User: The target is an antitoxin Xre/MbcA/ParS-like toxin-binding domain-containing protein from Rhodanobacteraceae.

Target sequence: MDLADNPHVKGVVQAVEAISGDRDKAVAWLQEPIATFGGKTALELVAECRTDDLLGYIQSFESGYVG

Starting minibinder: SNELNREFALRLRERALKVIERVDDLDEEAKERAKRLVKGLANHFVNHPIPGMTLDAIISDFKSVLFLIDSPKLEREGAKEFERVKEEVERELQ

Here is the predicted structure of the unmutated complex.
């Protein structure tokens, strides 16, 4: 699947890139297993239509700290 | 238990913060960003306990967040410290 063509994947990349400051790092992160989701990757979660759960996870370590 | 996992995440946070302060391949702005991310992830585990989460799984998520920070030293030293914290906690459970 081309990351540039999937709007859900693009949204996740944008959220992670806002954290990393580096698009290549953000894209690479999408393939990291996430233990919070039973070892699934960000790409697997998007494929399972769980993008909202994934974005909530990302937002929790991006913005939840401020509160 | 959920209480164990929350305490563990807080310990990983503290060790990660110390490693971040020690590394010499990040400037001060990058160190502050790294600290913010580590604190945010720790708060995630504290505020959203997940039943059945293992210590290794929590370490894996912390390592994944450190990966987003462009510091090979932080990645290596953070991973070592996370394993040390796990060993400490496991000894306390004996």
């Amino acid at each position: 699947m081309d990351l540039a063509d999937n709007p859900h994947v693009k949204g996740v990349v944008q959220a992670v890139e806002a954290i990393s400051g580096d698009r290549d790092k953000a894209v690479a992160w999408l393939q990291e297993p996430i233990a919070t989701f039973g070892g699934k990757t960000a790409l697997e979660l998007v494929a399972e239509c769980r993008t909202d759960d994934l974005l909530g996870y990302i937002q929790s370590f991006e913005s939840g700290y401020v509160g | 238990s959920n209480e164990l996992n929350r305490e563990f995440a807080l310990r990983l946070r503290e060790r990660a913060l110390k490693v971040i302060e020690r590394v010499d391949d990040l400037d001060e702005e990058a160190k502050e960003r790294a600290k913010r991310l580590v604190k945010g992830l720790a708060n995630h585990f504290v505020n959203h306990p997940i039943p059945g989460m293992t210590l290794d799984a929590i370490i894996s998520d912390f390592k994944s967040v450190l990966f987003l920070i462009d510091s090979p030293k932080l990645e290596r030293e953070g991973a070592k410290e996370f394993e040390r914290v796990k060993e400490e906690v496991e000894r306390e459970l004996q």

Advisor: All structures and shifts in binding here are computed by a model that judges predicted interfaces, and none is measured.

User: What happens with Asn2→Leu in the binder's helix 1, plus Lys39→Arg and His44→Phe in helix 2?

Advisor: This mutant ranks about level with the starting design, which remains the incumbent. His44 rests against the target's Tyr57, and the phenylalanine keeps that contact while also reaching Thr36 and Ser60. Positions 2 and 39 make no lasting contact in the mutant. The ring's wider reach brings no net predicted gain in this combination.

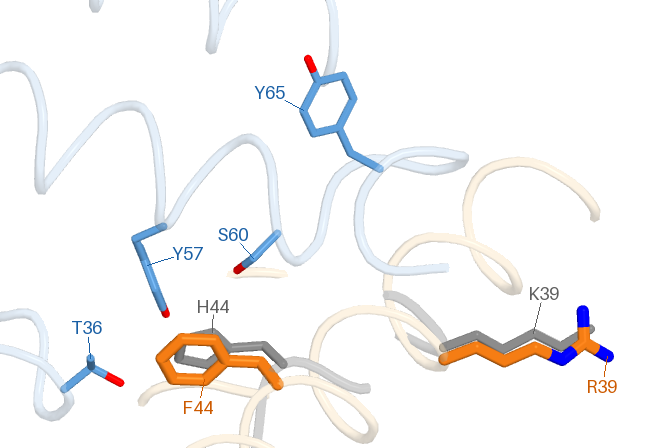
His44→Phe and Lys39→Arg, with old side chains in gray, new ones in orange, and target Thr36, Tyr57, Ser60 and Tyr65 in blue. Here and below, any dashes link polar atoms that lie close in one sampled model; the discussion ignores those that don't recur across predictions.

User: What about Leu37→Phe in helix 2, with Ile50→Asn and Met53→Leu in the following loop?

Advisor: It underperforms in silico. In the incumbent, Leu37 lies against target Ile19 and Phe61, Ile50 against target Thr36, and Met53 against target Ala35. The mutant has no reliable modelled placement. A rigid ring may crowd position 37, or polar asparagine may weaken the loop's packing, but these effects cannot be separated.

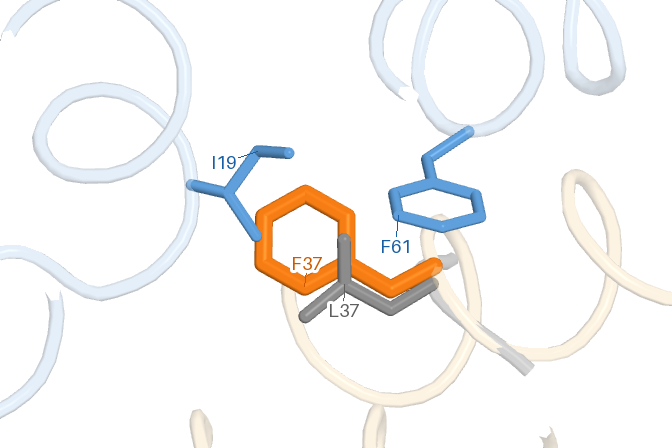
Leu37→Phe beside target Ile19 and Phe61.

User: How do Gly40→Ser in helix 2 and Asp70→Gly in the loop after helix 3 fare?

Advisor: The pair ranks lower. Gly40 grazes the target's Ser60, Phe61 and Tyr65, while Asp70 leans on its Lys25. The mutant's position on the target is uncertain, so explanations are tentative: there may be little room for a side chain at 40, or glycine at 70 may loosen the loop.

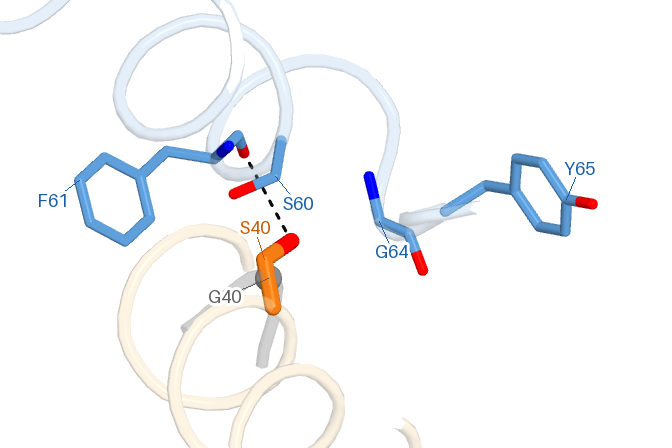
Gly40→Ser with target Ser60, Phe61, Gly64 and Tyr65.

User: And Asp61→Val with Leu68→Ile, both in helix 3?

Advisor: This is a far poorer predicted binder, with no trustworthy bound structure. Asp61 hydrogen-bonds to the backbone of target Ala35 and Thr36 and to the Thr36 side chain, which valine's side chain cannot do. Leu68 nestles among target Val16, Ile19, Ser20 and Trp29, where isoleucine's different branching may fit less well. Either change could account for the drop.

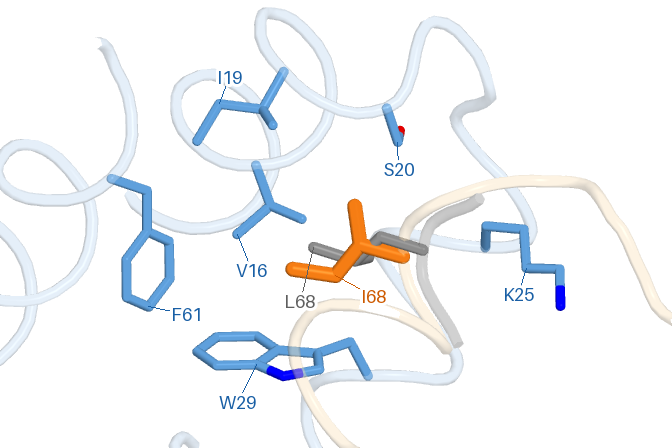
Leu68→Ile among target Val16, Ile19, Ser20, Lys25, Trp29 and Phe61.

User: What do Arg36→Leu and Lys39→Tyr in helix 2 do?

Advisor: They leave the ranking essentially unchanged, and the incumbent stays. Arg36 only brushes target Phe61, whereas the leucine settles against target Gly64. Lys39 has a faint contact with target Tyr65, and its replacement finds no stable partner. Both positions seem peripheral, which may be why extra hydrophobic surface earns nothing.

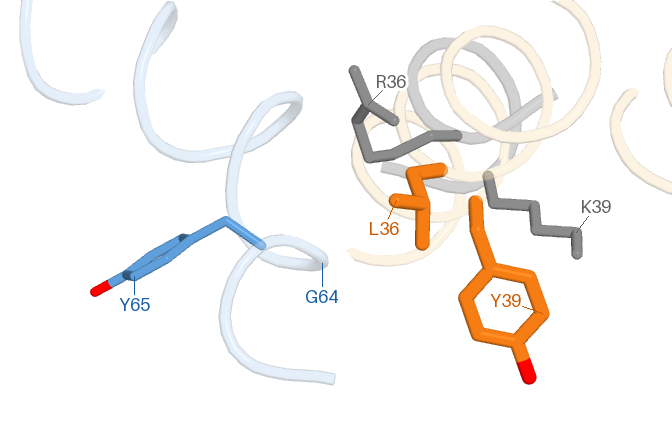
Arg36→Leu and Lys39→Tyr near target Gly64 and Tyr65.

User: What about the loop change Met53→Leu alone?

Advisor: It performs about the same in silico and is not kept. Methionine and leucine both cover target Ala35, suggesting that either nonpolar side chain can serve this small contact.

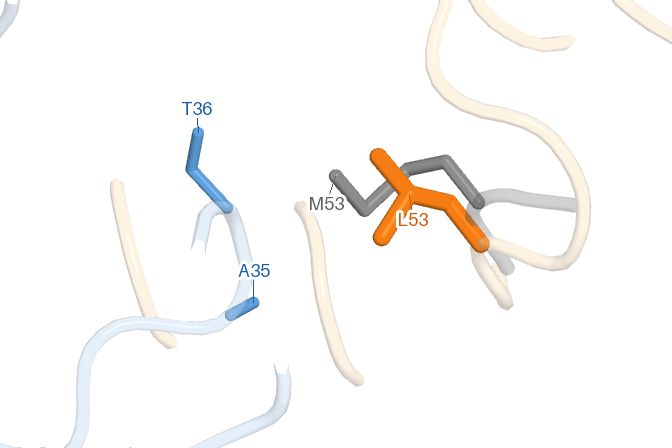
Met53→Leu next to target Ala35 and Thr36.

User: Suppose Met53→Leu comes with Arg36→Glu and Asn47→Arg in helix 2?

Advisor: That mutant outperforms the starting design in silico and becomes the incumbent, carrying all three changes forward. Glu36 skims target Phe61, as the arginine does, and also Gly64. Arg47 lightly touches target Tyr65 and Gly67, where asparagine has no regular partner, and Leu53 stays on target Ala35. Since Met53→Leu alone is neutral, the gain probably involves one or both charge changes, although such faint contacts do not explain it.

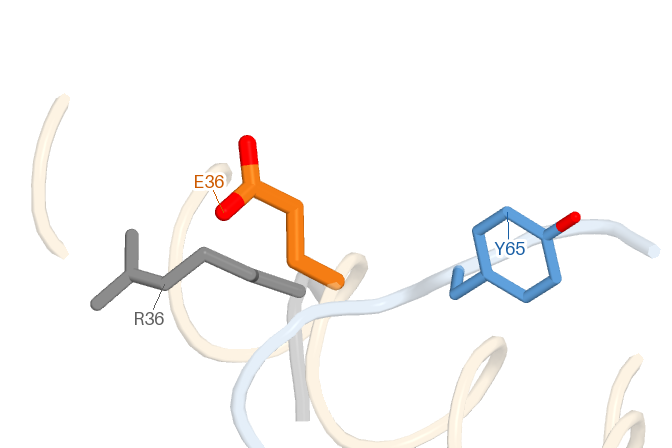
Arg36→Glu shown with target Tyr65.

User: How does it go with Phe45→Tyr and Arg47→Leu in helix 2, plus Leu68→Met in helix 3?

Advisor: The mutant ranks far lower than the new incumbent and cannot be placed with confidence. Phe45 only grazes target Thr36 and Arg47 is similarly marginal, while Leu68 sits in the target's hydrophobic patch around Val16, Ile19 and Trp29. Disturbing that fit is a plausible cause, but the added hydroxyl or the lost charge may also matter.

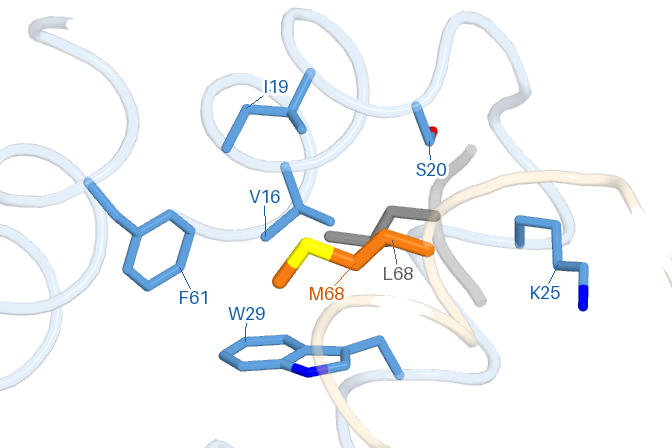
Leu68→Met with target Val16, Ile19, Ser20, Lys25, Trp29 and Phe61.

User: What comes of Leu37→Met, Leu53→Lys and Asp61→Glu together?

Advisor: They underperform by a wide margin in silico, leaving no dependable bound arrangement. In this incumbent, Asp61 hydrogen-bonds to the target's Ala35 backbone and Tyr57, and the longer glutamate might overshoot those partners despite its matching charge. Lysine puts a charge where Leu53 covers target Ala35, while methionine at least stays nonpolar where Leu37 meets target Ile19 and Phe61.

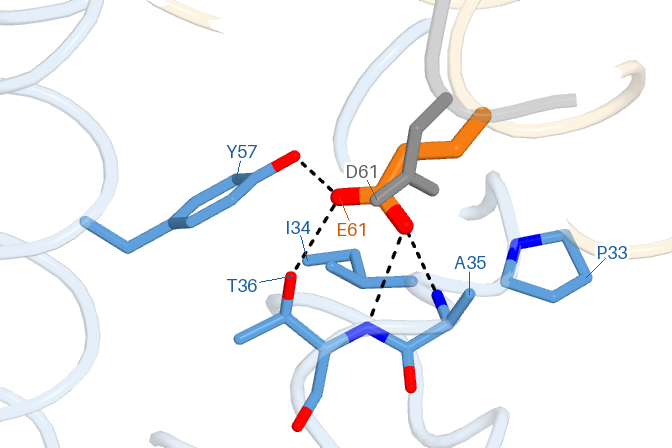
Asp61→Glu near target Pro33, Ile34, Ala35, Thr36 and Tyr57.

User: And His44→Phe by itself?

Advisor: It is a poorer predicted binder. Here His44 both packs against target Thr36 and Tyr57 and hydrogen-bonds to Thr36. Phenylalanine keeps the packing and adds target Ser60, but cannot form that bond, and the binder's Asp61 also loses its bond to target Tyr57. Neither bond appears in the starting design, which may be why the same change, with two companions, is tolerated there.

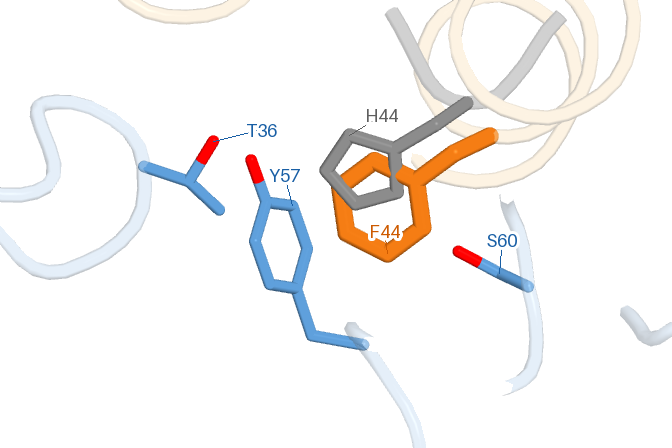
His44→Phe against target Thr36, Tyr57 and Ser60.

User: How does Leu37→Met do on its own?

Advisor: It ranks on a par with the incumbent, so leucine stays. Methionine meets the same target residues, Ile19 and Phe61, as might be expected of a flexible nonpolar substitute. Elsewhere, the binder's His44 gains contact with target Ser60, and its Leu68 trades target Ile19 for Phe61, with no net predicted benefit.

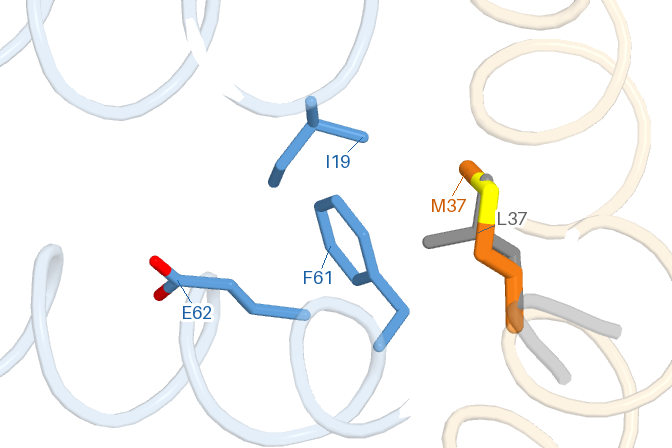
Leu37→Met beside target Ile19, Phe61 and Glu62.

User: What about Leu37→Pro in helix 2 with Ala57→Gly in helix 3?

Advisor: This mutant ranks higher, and both changes pass into the incumbent. Proline retains leucine's contacts with target Ile19 and Phe61, glycine just skims target Ala35 as alanine does, and the binder's His44 picks up target Ser60. Both new residues usually destabilize helices, and the contacts offer little explanation. A small adjustment in how the helices sit is possible, but this comparison alone credits neither change.

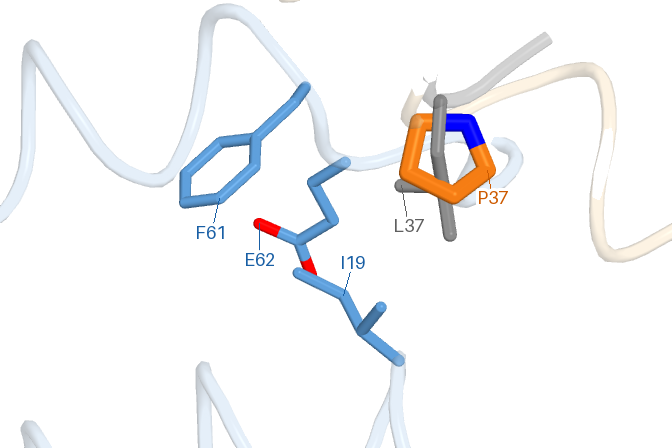
Leu37→Pro with target Ile19, Phe61 and Glu62.

User: What is the result of Leu68→Ile with Asp70→Glu?

Advisor: It is a much poorer predicted binder. Isoleucine holds on to target Val16, Ile19 and Trp29 but loses Ser20. Asp70 only brushes target Lys25 in the incumbent, whereas Glu70 lies against target Asp22, bringing two negative charges together. The binder's Ile69 also loses its backbone hydrogen bond to target Lys25. Repulsion and a poorer fit could both contribute, however conservative the changes look.

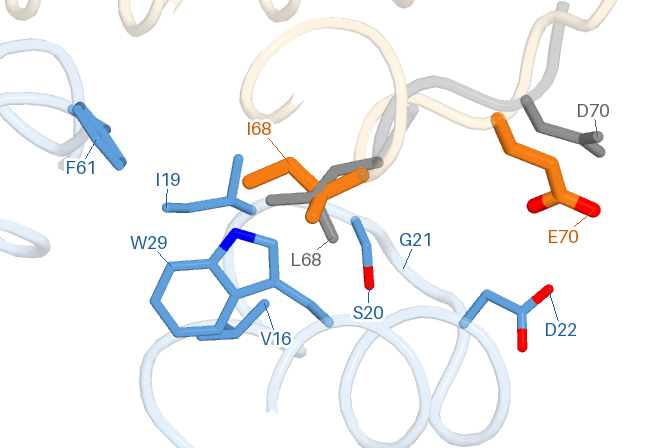
Leu68→Ile and Asp70→Glu with target residues including Val16, Ile19, Ser20, Asp22 and Trp29.

User: And Leu68→Tyr with Ile69→Met in the adjoining loop?

Advisor: The pair ranks far lower, and the model finds no convincing way to seat it. Tyrosine may be too bulky and polar for leucine's place among target Val16, Ile19, Ser20 and Trp29. Replacing Ile69 could also unsettle the backbone that bonds to target Lys25.

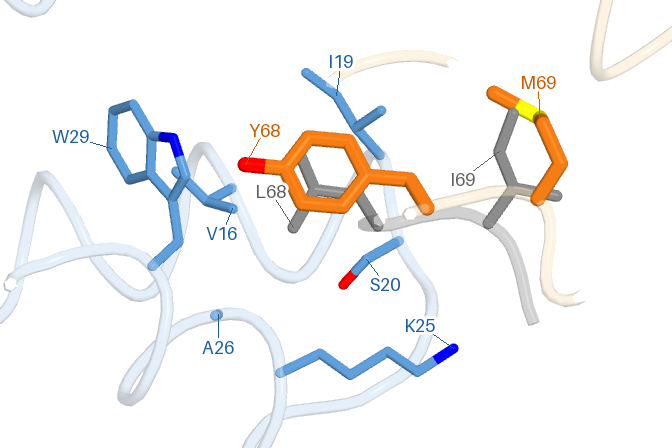
Leu68→Tyr and Ile69→Met near target Val16, Ile19, Ser20, Lys25, Ala26 and Trp29.

User: What does Ile69→Asp do alone?

Advisor: It underperforms heavily in silico. The backbone hydrogen bond from position 69 to target Lys25 gives way to a glancing contact. The binder's His44 also loses target Ser60, and its Leu68 loses target Ile19. A salt bridge gained between binder Glu75 and target Lys25 does not compensate. The isoleucine side chain may therefore hold the loop in a shape that supports the wider interface.

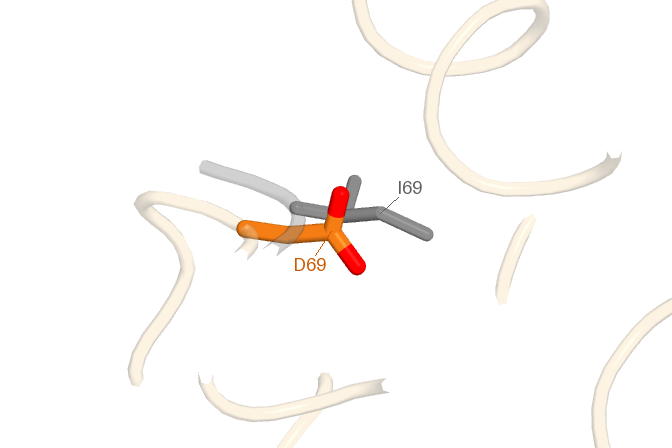
Ile69→Asp, with no target residue close enough to be drawn.

User: How about His44→Ser and Ile69→Gln, along with Ser64→Asn in helix 3?

Advisor: The result is a far poorer predicted binder whose placement is unresolved. His44 bonds to target Thr36 and lies against Tyr57 and Ser60, a span serine is probably too short to cover. Glutamine may disturb the backbone bond from position 69 to target Lys25. Ser64 only grazes target Trp29, Glu32 and Pro33, though its replacement could still play a part.

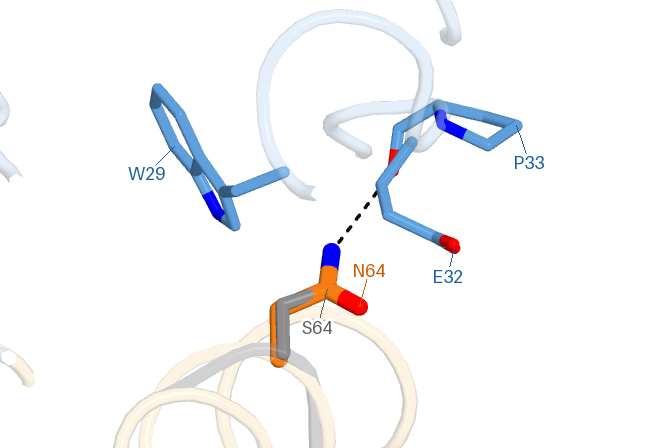
Ser64→Asn beside target Trp29, Glu32 and Pro33.

User: What happens with Gly40→Gln and Leu41→Lys in helix 2, plus Ile50→Asn?

Advisor: The mutant ranks much lower, and no credible complex emerges. Leu41 lies on the target's aromatic Tyr57 and Phe61, where burying a charge is likely to be costly. Glutamine adds bulk where Gly40 skims target Ser60 and Phe61, and asparagine replaces a nonpolar partner of target Thr36. Any of these might be responsible.

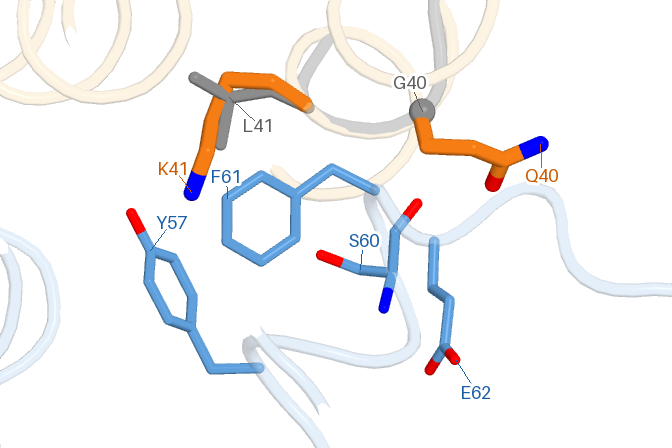
Leu41→Lys and Gly40→Gln, laid onto the earlier design's pose, with target Tyr57, Ser60, Phe61 and Glu62.

User: And Pro37→Met?

Advisor: It is a better predicted binder and takes over as the incumbent. Both residues contact target Ile19 and Phe61, so the partners alone do not explain the gain. Methionine restores a backbone NH to helix 2 and may adapt better to that surface. This design differs from the earlier, neutral Leu37→Met mutant only by Ala57→Gly, which suggests that Gly57 helps, at least alongside Met37.

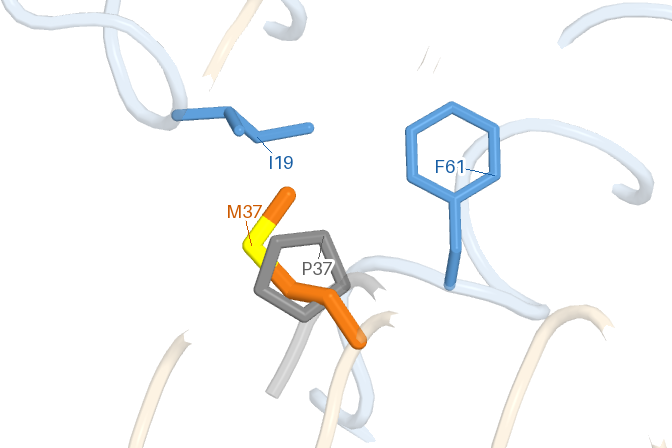
Pro37→Met against target Ile19 and Phe61.

User: Which design is best overall?

Advisor: The best is this incumbent: SNELNREFALRLRERALKVIERVDDLDEEAKERAKEMVKGLANHFVRHPIPGLTLDGIISDFKSVLFLIDSPKLEREGAKEFERVKEEVERELQ

It carries Arg36→Glu, Leu37→Met, Asn47→Arg, Met53→Leu and Ala57→Gly, ranks far higher than the starting design, and has a confidently predicted interface.

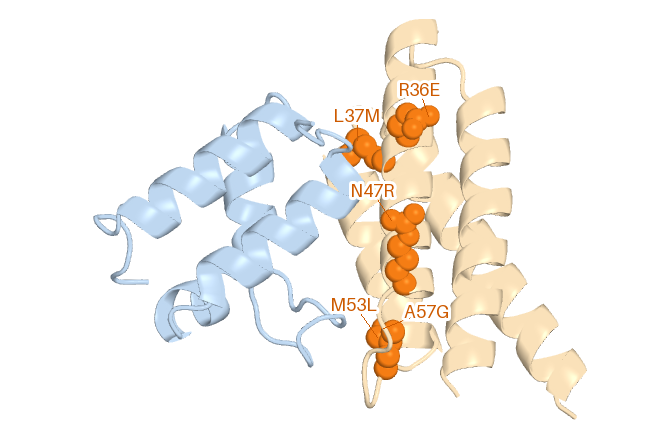
The whole final complex, with the target in pale blue, the binder in pale orange and side chains that differ from the start as orange spheres.

User: What does this target want from a binder?

Advisor: The predictions favor well-fitted nonpolar side chains at the center: Met37 on target Ile19 and Phe61, Leu41 on target Tyr57 and Phe61, and Val65 on target Phe61. Beside them, Phe67 covers target Lys25, Ala28 and Trp29, and Leu68 fills the patch around target Val16, Ile19 and Trp29. Every mutant replacing Leu68 ranks far lower, though each carries other changes. In the loop, Ile50 and Leu53 cover target Thr36 and Ala35.

They also favor precise polar partners: Asp61 for target Ala35 and Thr36, His44 for target Thr36, and Arg33 for the backbone of target Ile19. The binder's backbone at 67 and 69 bonds to target Lys25, apparently helped by isoleucine at 69. At the edges, Glu36, Arg47 and Gly57 accompany gains that their contacts do not explain.

The predictions disfavor aspartate at 69 and, where histidine makes its hydrogen bond, phenylalanine at 44. With less certainty, because the evidence comes from combined changes, they argue against replacing Asp61, adding bulk at 40, putting polar or charged residues at 41, 50 or 53, and extending an acid from 70 toward target Asp22.